# Designing a minibinder for a nucleoside diphosphate kinase regulator

The target is a nucleoside diphosphate kinase regulator from an unclassified Brevundimonas.

Target sequence: MSPRPKIYIGAADHDRLSRLVGDMPGAGVAGLLQQELDRAVVEPEGRPARGAPLYRWLHYVDGRSETPRRIQIVMPQDADIDAGKVSILSHVGAGLIGLAEGRTIAWTDPSGAERRLTLVRIEEPEDG

Starting binder: RFLKIYPKISRKEAEKYAEELAKKSTKYARDEDVIYIEDENYIYYFIRDPDDPNGYWIFPIRKK

Folding the sequences together gives this model.
């Protein structure tokens, strides 16, 4: 069983995330995010998101938790824990980006601990 | 462009350094794992290792 499902990232998100991590070393969460971006399926703008995009309300479960949490994955400058806005550079953000509904991603972080996240739902976009 | 990479530092050192930078910052944002600080010349990313509650990576990036 592959522990790393395909991820789907829109072209604009992929571009800005690649620029963000291109200035960082390949270690820790930044290294994980670099790996995810390298393998991502990049999707053209204007299509419905197949994987968790930036700035979209998402529901996920962490490990064996039964209670979904509601967050947005945002660029680091927009992080706000009280508003549910989680940085793309956190383990939650980096793990969920581009993940499809119902899929689980698992990985061993640089400290050796296993991380498991399941994306439950990608909410519809807000009014455009 | 020039990238400087700090080694992982203690939480206490990271919080103190982040507090000093925040006094001069034009933008400050954070969640549990990441502190973002921006001033006129630099953006600083403090990234916590979630399995090492005493460790942060610091990545200062020079603004263009």
């Amino acid at each position: 069983m592959s522990p790393r499902p395909k991820i789907y990232i829109g072209a604009a998100d992929h571009d800005r995330l690649s620029r963000l991590v291109g200035d960082m070393p390949g270690a820790g969460v930044a290294g994980l995010l670099q790996q995810e971006l390298d393998r991502a399926v990049v999707e053209p703008e204007g299509r419905p998101a197949r994987g968790a995009p930036l700035y979209r309300w998402l529901h996920y479960v962490d490990g064996r938790s039964e209670t979904p949490r509601r967050i947005q994955i945002v660029m680091p400058q927009d992080a706000d824990i009280d508003a549910g806005k989680v940085s793309i550079l956190s383990h939650v953000g980096a793990g969920l980006i581009g993940l499809a509904e119902g899929r689980t991603i698992a990985w061993t972080d640089p400290s050796g601990a296993e991380r498991r996240l399941t994306l439950v739902r990608i909410e519809e976009p807000e009014d455009g | 462009r020039f990238l400087k990479i700090y080694p992982k530092i203690s939480r206490k050192e990271a919080e103190k350094y982040a507090e000093e930078l925040a006094k001069k910052s034009t933008k400050y944002a954070r969640d549990e794992d990441v502190i973002y600080i921006e001033d006129e010349n630099y953006i600083y990313y403090f990234i916590r290792d979630p399995d090492d509650p005493n460790g942060y990576w610091i990545f200062p990036i020079r603004k263009k």

All structures and binding effects here are predicted by computer, and none has been measured.

Trial 1. Q: What does the binder mutation P50M do? A: It is predicted to strengthen binding. In this loop, proline touches only target H91, while methionine also reaches G28, V29 and L32, probably because its long, flexible side chain fits this largely nonpolar patch. Binder D51 loses both a salt bridge to target R115 and an unfavorable approach to D109. P50M is carried forward.

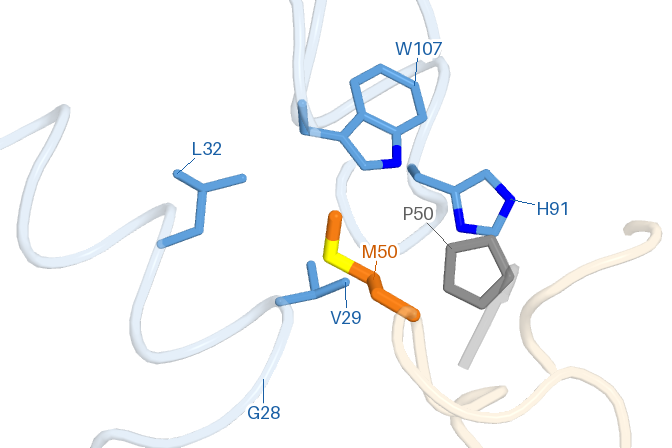
P50M near target G28, V29, L32, H91 and W107, with the old side chain in gray, the new one in orange and the target's residues in blue. The close-ups each come from a single predicted structure, whose polar contacts are dashed; some don't hold up in repeat predictions, and the text doesn't count them.

Trial 2. Q: How do E19K and M50F fare together? A: Predicted binding is essentially unchanged. Binder position 19, in the helix, has no steady target contact with either charge. Phenylalanine at 50 keeps target V29 and H91 but gives up G28 and L32, a loss that new contacts from binder Y6 to target P25 and binder P53 to target P110 may offset. The running best stays.

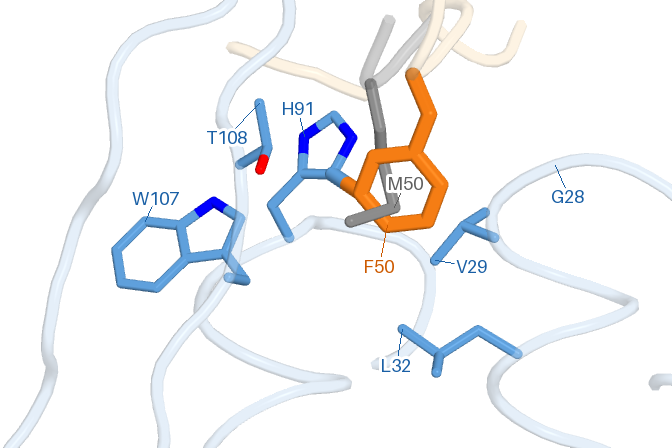
M50F beside target V29, L32, H91 and W107.

Trial 3. Q: What about Y6P with D51F? A: This variant is predicted to bind more tightly. Binder D51 touches only target P110, whereas phenylalanine lies along W107, T108, D109 and P110. Replacing an acid near target D109 with a nonpolar ring is a plausible source of the gain, though it is not tested alone. Binder P6 just grazes target P25, and binder W57 picks up target A27 and G28. Both mutations are kept.

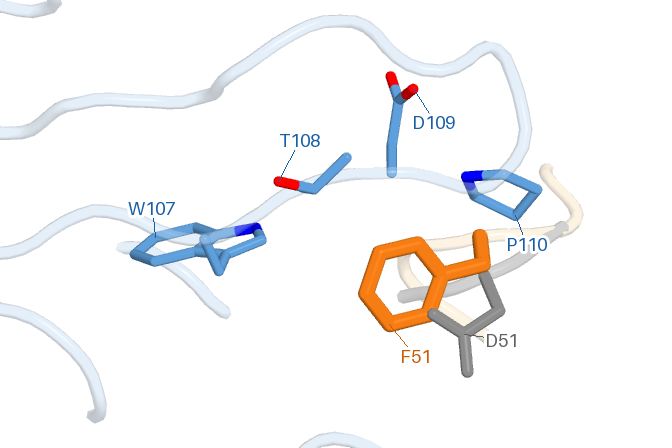
D51F beside target W107, T108, D109 and P110.

Trial 4. Q: What follows from K4R, D31W and D33K? A: Predicted binding is greatly reduced, and the variant cannot be placed reliably on the target. In the running best, binder K4 only brushes target P25, but D31 hydrogen-bonds to the backbone of target S87, and D33 to both the backbone and side chain of target H91. Losing these short hydrogen-bond acceptors is a likely cause. The mutations are dropped.

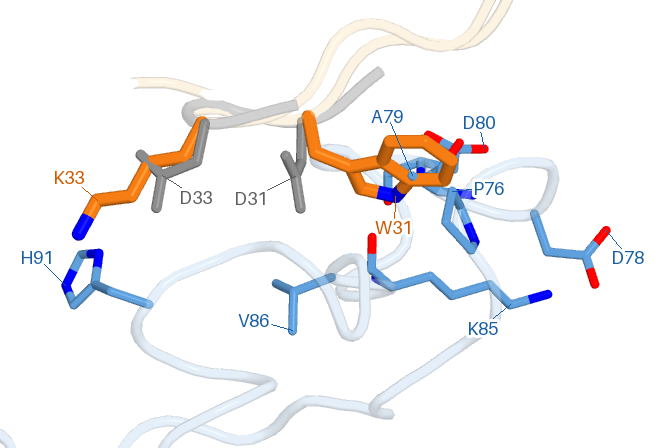
D31W and D33K overlaid on the earlier design's pose, near target A79, D80, V86 and H91.

Trial 5. Q: And K27E, Y36H and I61L? A: The result is expected to be a much weaker binder, with no trustworthy bound structure. The original residues all sit on binder strands: K27 against target Q77, Y36 against P76 and Q77, and I61 against D23. Glutamate could be repelled by nearby target D78, and histidine offers less surface than tyrosine, but the effects cannot be separated. None is kept.

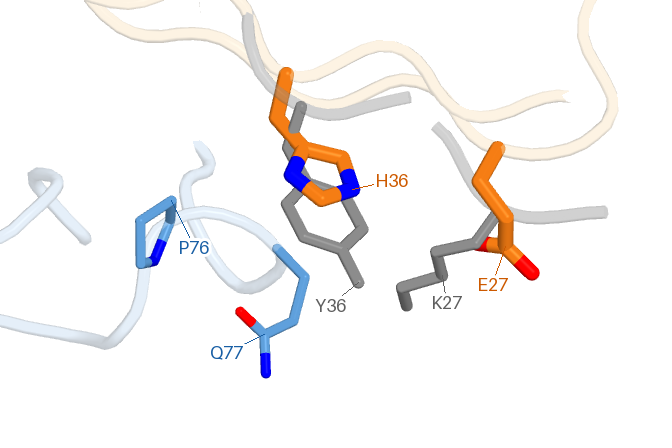
Y36H and K27E beside target P76 and Q77.

Trial 6. Q: What does F59Y do alone? A: It leaves predicted binding about the same. The ring, on the binder's last strand, still rests against target M24 and P25, and the added hydroxyl hydrogen-bonds to the P25 backbone. That bond may do little more than repay the cost of shedding water. The running best is unchanged.

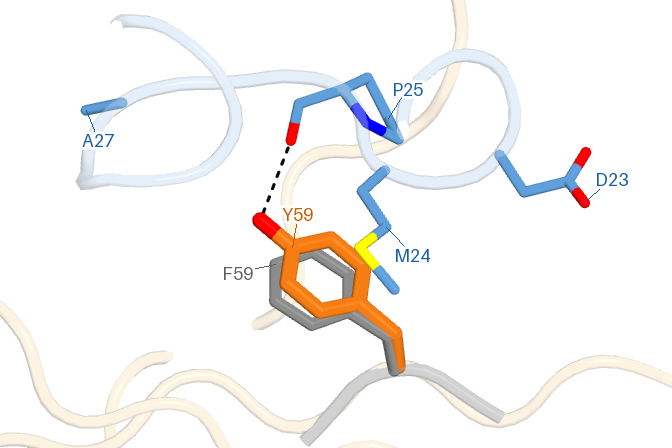
F59Y beside target D23, M24, P25 and A27.

Trial 7. Q: How does the pair R30K and I47V perform? A: It is predicted to weaken binding. Either basic residue at binder position 30 only skims target A79, D80 and I81. On the fourth strand, I47 touches target M24 and L89, but the shorter valine reaches only L89, suggesting a less well filled hydrophobic patch. Binder W57 also loses target G28, while binder A29 gains target A79. The pair is discarded.

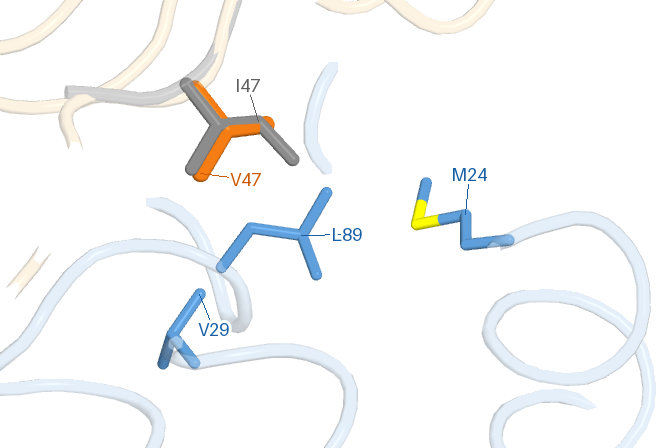
I47V among target M24, V29 and L89.

Trial 8. Q: What happens with L3F, R30N and M50Q? A: The calculation disfavors them. Binder F3 makes firmer contact with target P25 than leucine does, and position 30 stays peripheral. Binder M50, here nestled against target V29, H91 and W107, becomes a glutamine with only glancing contacts to L32, W107 and P110. A polar amide probably suits this surface less well. All are set aside.

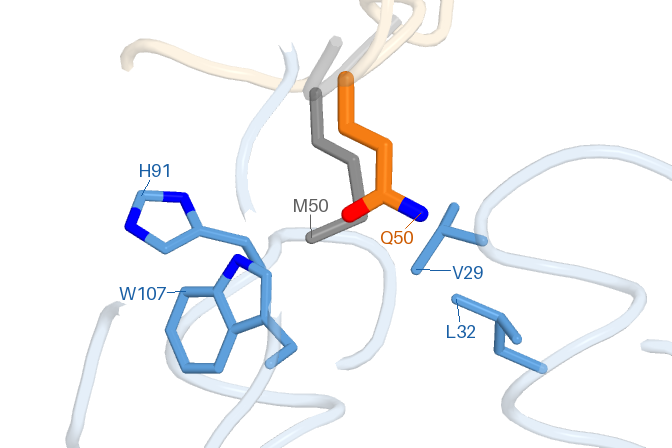
M50Q near target V29, L32, H91 and W107.

Trial 9. Q: What if L3F comes with D33Y and F51R? A: This variant is predicted to bind more weakly. Binder F3 now finds no steady contact. Y33 lies against target S90 and H91 but lacks aspartate's hydrogen bonds, and R51 keeps only P110 from the target stretch that phenylalanine covers, forming no salt bridge with D109. Either loss could explain the result, and the running best stands.

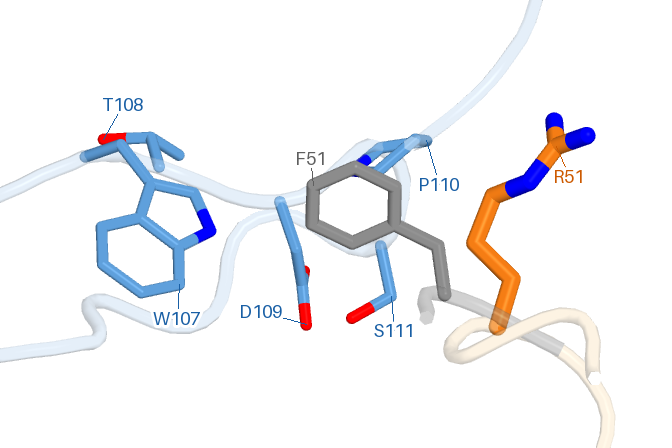
F51R beside target W107, T108, D109, P110 and S111.

Trial 10. Q: How do R1G, P7I and F59Y fare? A: Predicted binding is improved. Binder Y59 again hydrogen-bonds to the backbone of target P25, while positions 1 and 7 have no steady target contact before or after. The backbone of binder R48 gains a hydrogen bond to target H91, and binder A29 reaches target A79, though binder W57 loses target G28. Since F59Y alone is neutral, the other mutations may help indirectly, perhaps through isoleucine suiting the first strand better than proline. All three are carried forward.

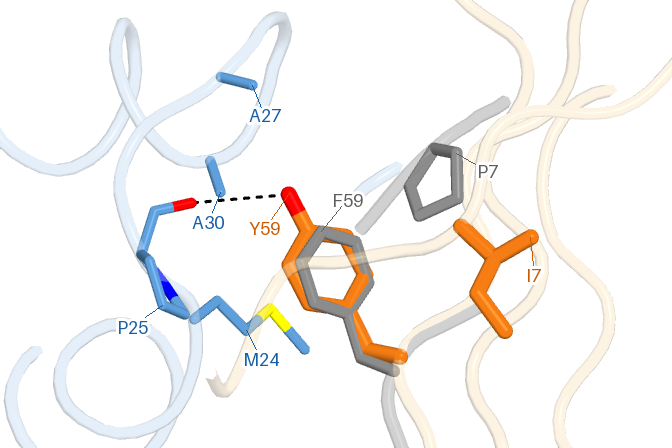
F59Y and P7I, shown with target M24, P25, A27 and A30.

Trial 11. Q: What do M50Y and P53Y bring? A: They are predicted to weaken binding. Tyrosine at binder position 50 trades target V29 and L32 for G28 and P110, and Y53 only brushes target D109, P110 and R115, where proline sits firmly against P110. Binder R48 loses its backbone bond to target H91, although binder D33 gains a bond there. Two bulky rings may fit this loop poorly, and neither is kept.

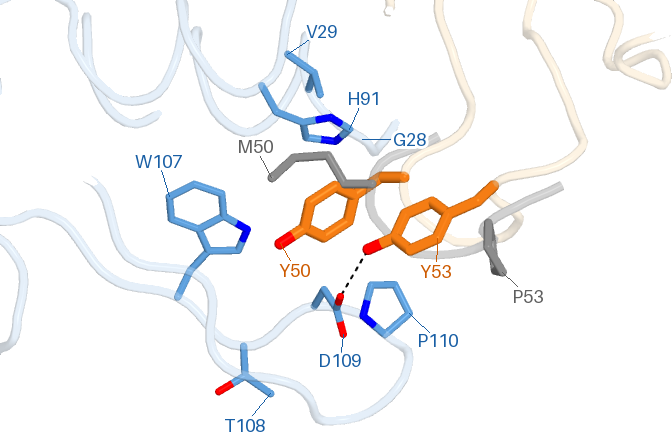
M50Y and P53Y near target V29, H91, W107, D109 and P110.

Trial 12. Q: What is the effect of K27P with Y59W? A: The design is predicted to bind far more weakly. Proline at binder position 27 loses target Q77 and, lacking a backbone NH, may disturb the second strand. Tryptophan at 59 adds contact with target D23 but forfeits the hydrogen bond to P25, and binder I47 loses target M24. The running best stays.

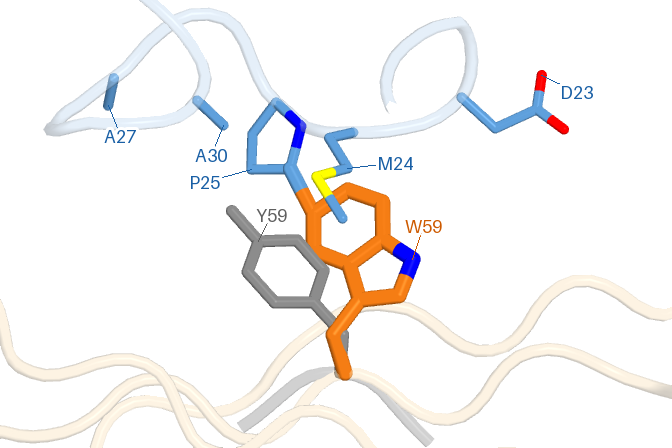
Y59W beside target D23, M24, P25 and A27.

Trial 13. Q: How about K4G, M50F and I61K? A: The calculation disfavors this set. Binder position 4 remains marginal, F50 keeps target H91 and W107 but loses V29 and L32, and K61 gives up isoleucine's contact with target D23 without forming a salt bridge. Other contacts shift in both directions. As M50F is tolerated in trial 2, the other mutations or the changed background may matter here. None is carried forward.

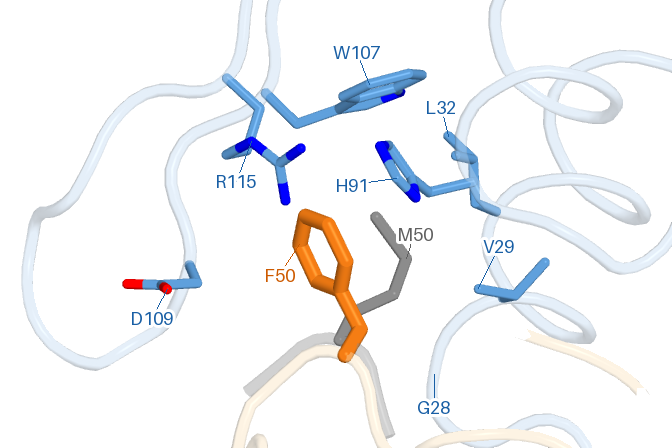
M50F near target V29, L32, H91 and W107.

Trial 14. Q: What comes of K27R and G55I? A: The variant is expected to be a stronger binder. Binder R27 keeps lysine's contact with target Q77 and adds a hydrogen bond to its backbone and a salt bridge to D78, as arginine's broad, charged tip is well suited to do. I55, like the glycine before it, has no steady target contact, but might stabilize its strand. Binder D33 and D49 gain hydrogen bonds to target H91, and binder I47 shifts from target M24 to V29. Both mutations join the running best.

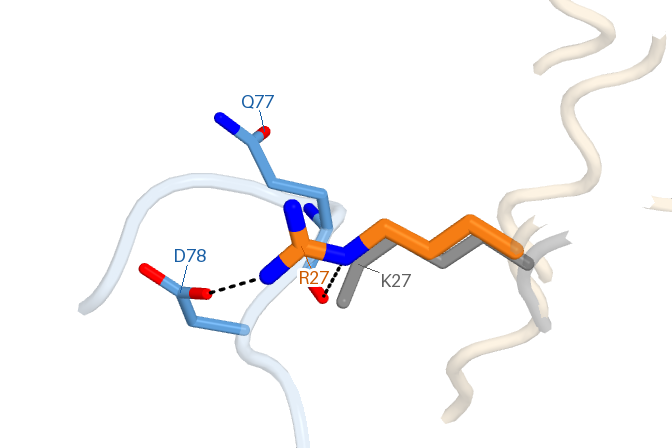
K27R beside target Q77 and D78.

Trial 15. Q: What do D33S, V34L and Y45K do? A: Predicted binding is sharply reduced. Binder S33 no longer hydrogen-bonds to target H91, L34 exchanges target L89 and S90 for P76, and K45 loses target L20 and P76 while bringing a charge to a hydrophobic patch. Binder R48, D49 and Y59 lose their hydrogen bonds to the target too, and a new backbone bond from binder R30 to target I81 apparently cannot compensate. The set is discarded.

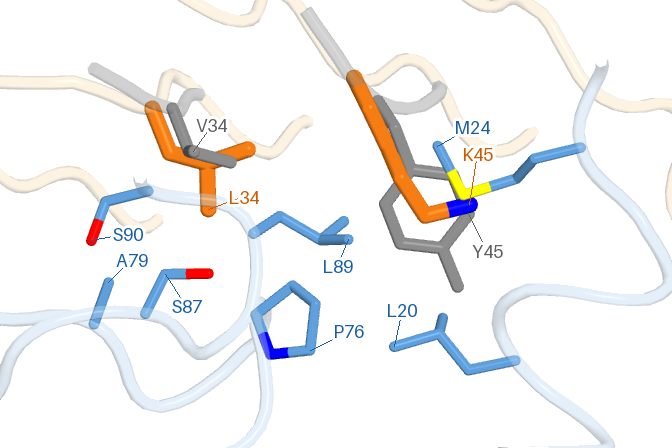
Y45K and V34L among target L20, M24, P76, S87, L89 and S90.

Trial 16. Q: How do Y45W and F51L fare? A: They are predicted to weaken binding greatly. Binder W45 keeps target L20, M24 and L89 but loses P76, and L51 only grazes target D109 and P110, no longer reaching W107 or T108. Among other shifts, binder Y59 loses its bond to target P25. Both replacements are hydrophobic, so shape seems to matter as well. Neither is kept.

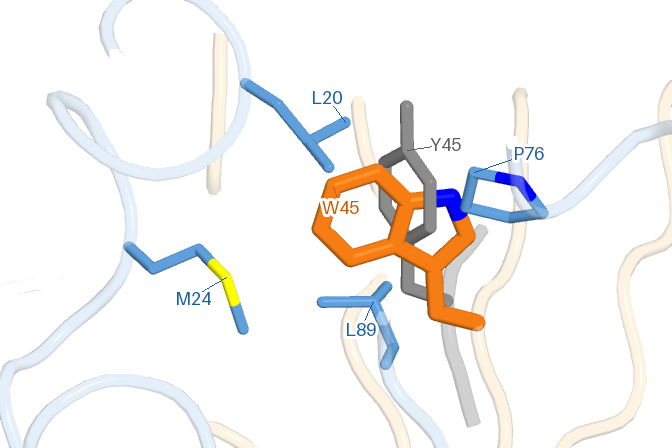
Y45W among target L20, M24, P76 and L89.

The overall best is the design from trial 14, carrying R1G, Y6P, P7I, K27R, P50M, D51F, G55I and F59Y. It has a confidently modelled interface and is predicted to bind far more tightly than the starting binder.

Final binder: GFLKIPIKISRKEAEKYAEELAKKSTRYARDEDVIYIEDENYIYYFIRDMFDPNIYWIYPIRKK

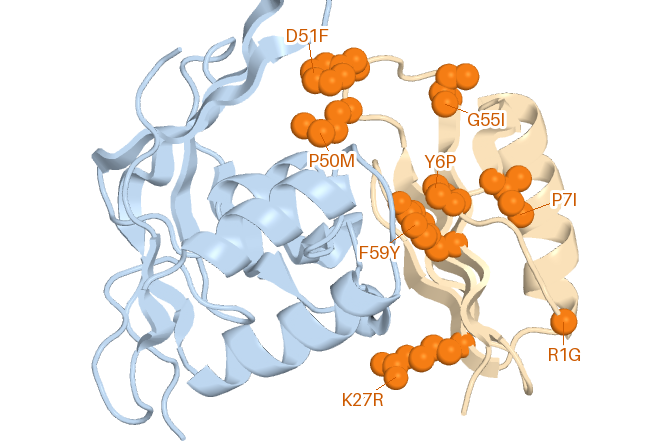
The final complex, with the target in pale blue, the binder in pale orange and side chains that differ from the start as orange spheres.

So what does this target want? The predictions favor a hydrophobic binder face, with V34, Y45 and I47 gathered around target L89, Y36 against target P76 and Q77, and I61 beside target D23. At binder position 59, phenylalanine and tyrosine do about equally well over target M24 and P25. In the binder's loop, they favor flexible methionine at 50, against target V29 and W107, and phenylalanine at 51, along target W107 to P110. The favored polar anchors are arginine at 27, for target Q77 and D78, and aspartates at 31 and 33, for the target S87 backbone and H91.

The calculation disfavors variants that replace those aspartates, put glutamate or proline at 27, shorten I47, make position 50 polar, swap F51 for arginine or leucine, or place lysine or tryptophan at 45. Because these mutations are all tried in combination, each is a caution rather than an isolated effect.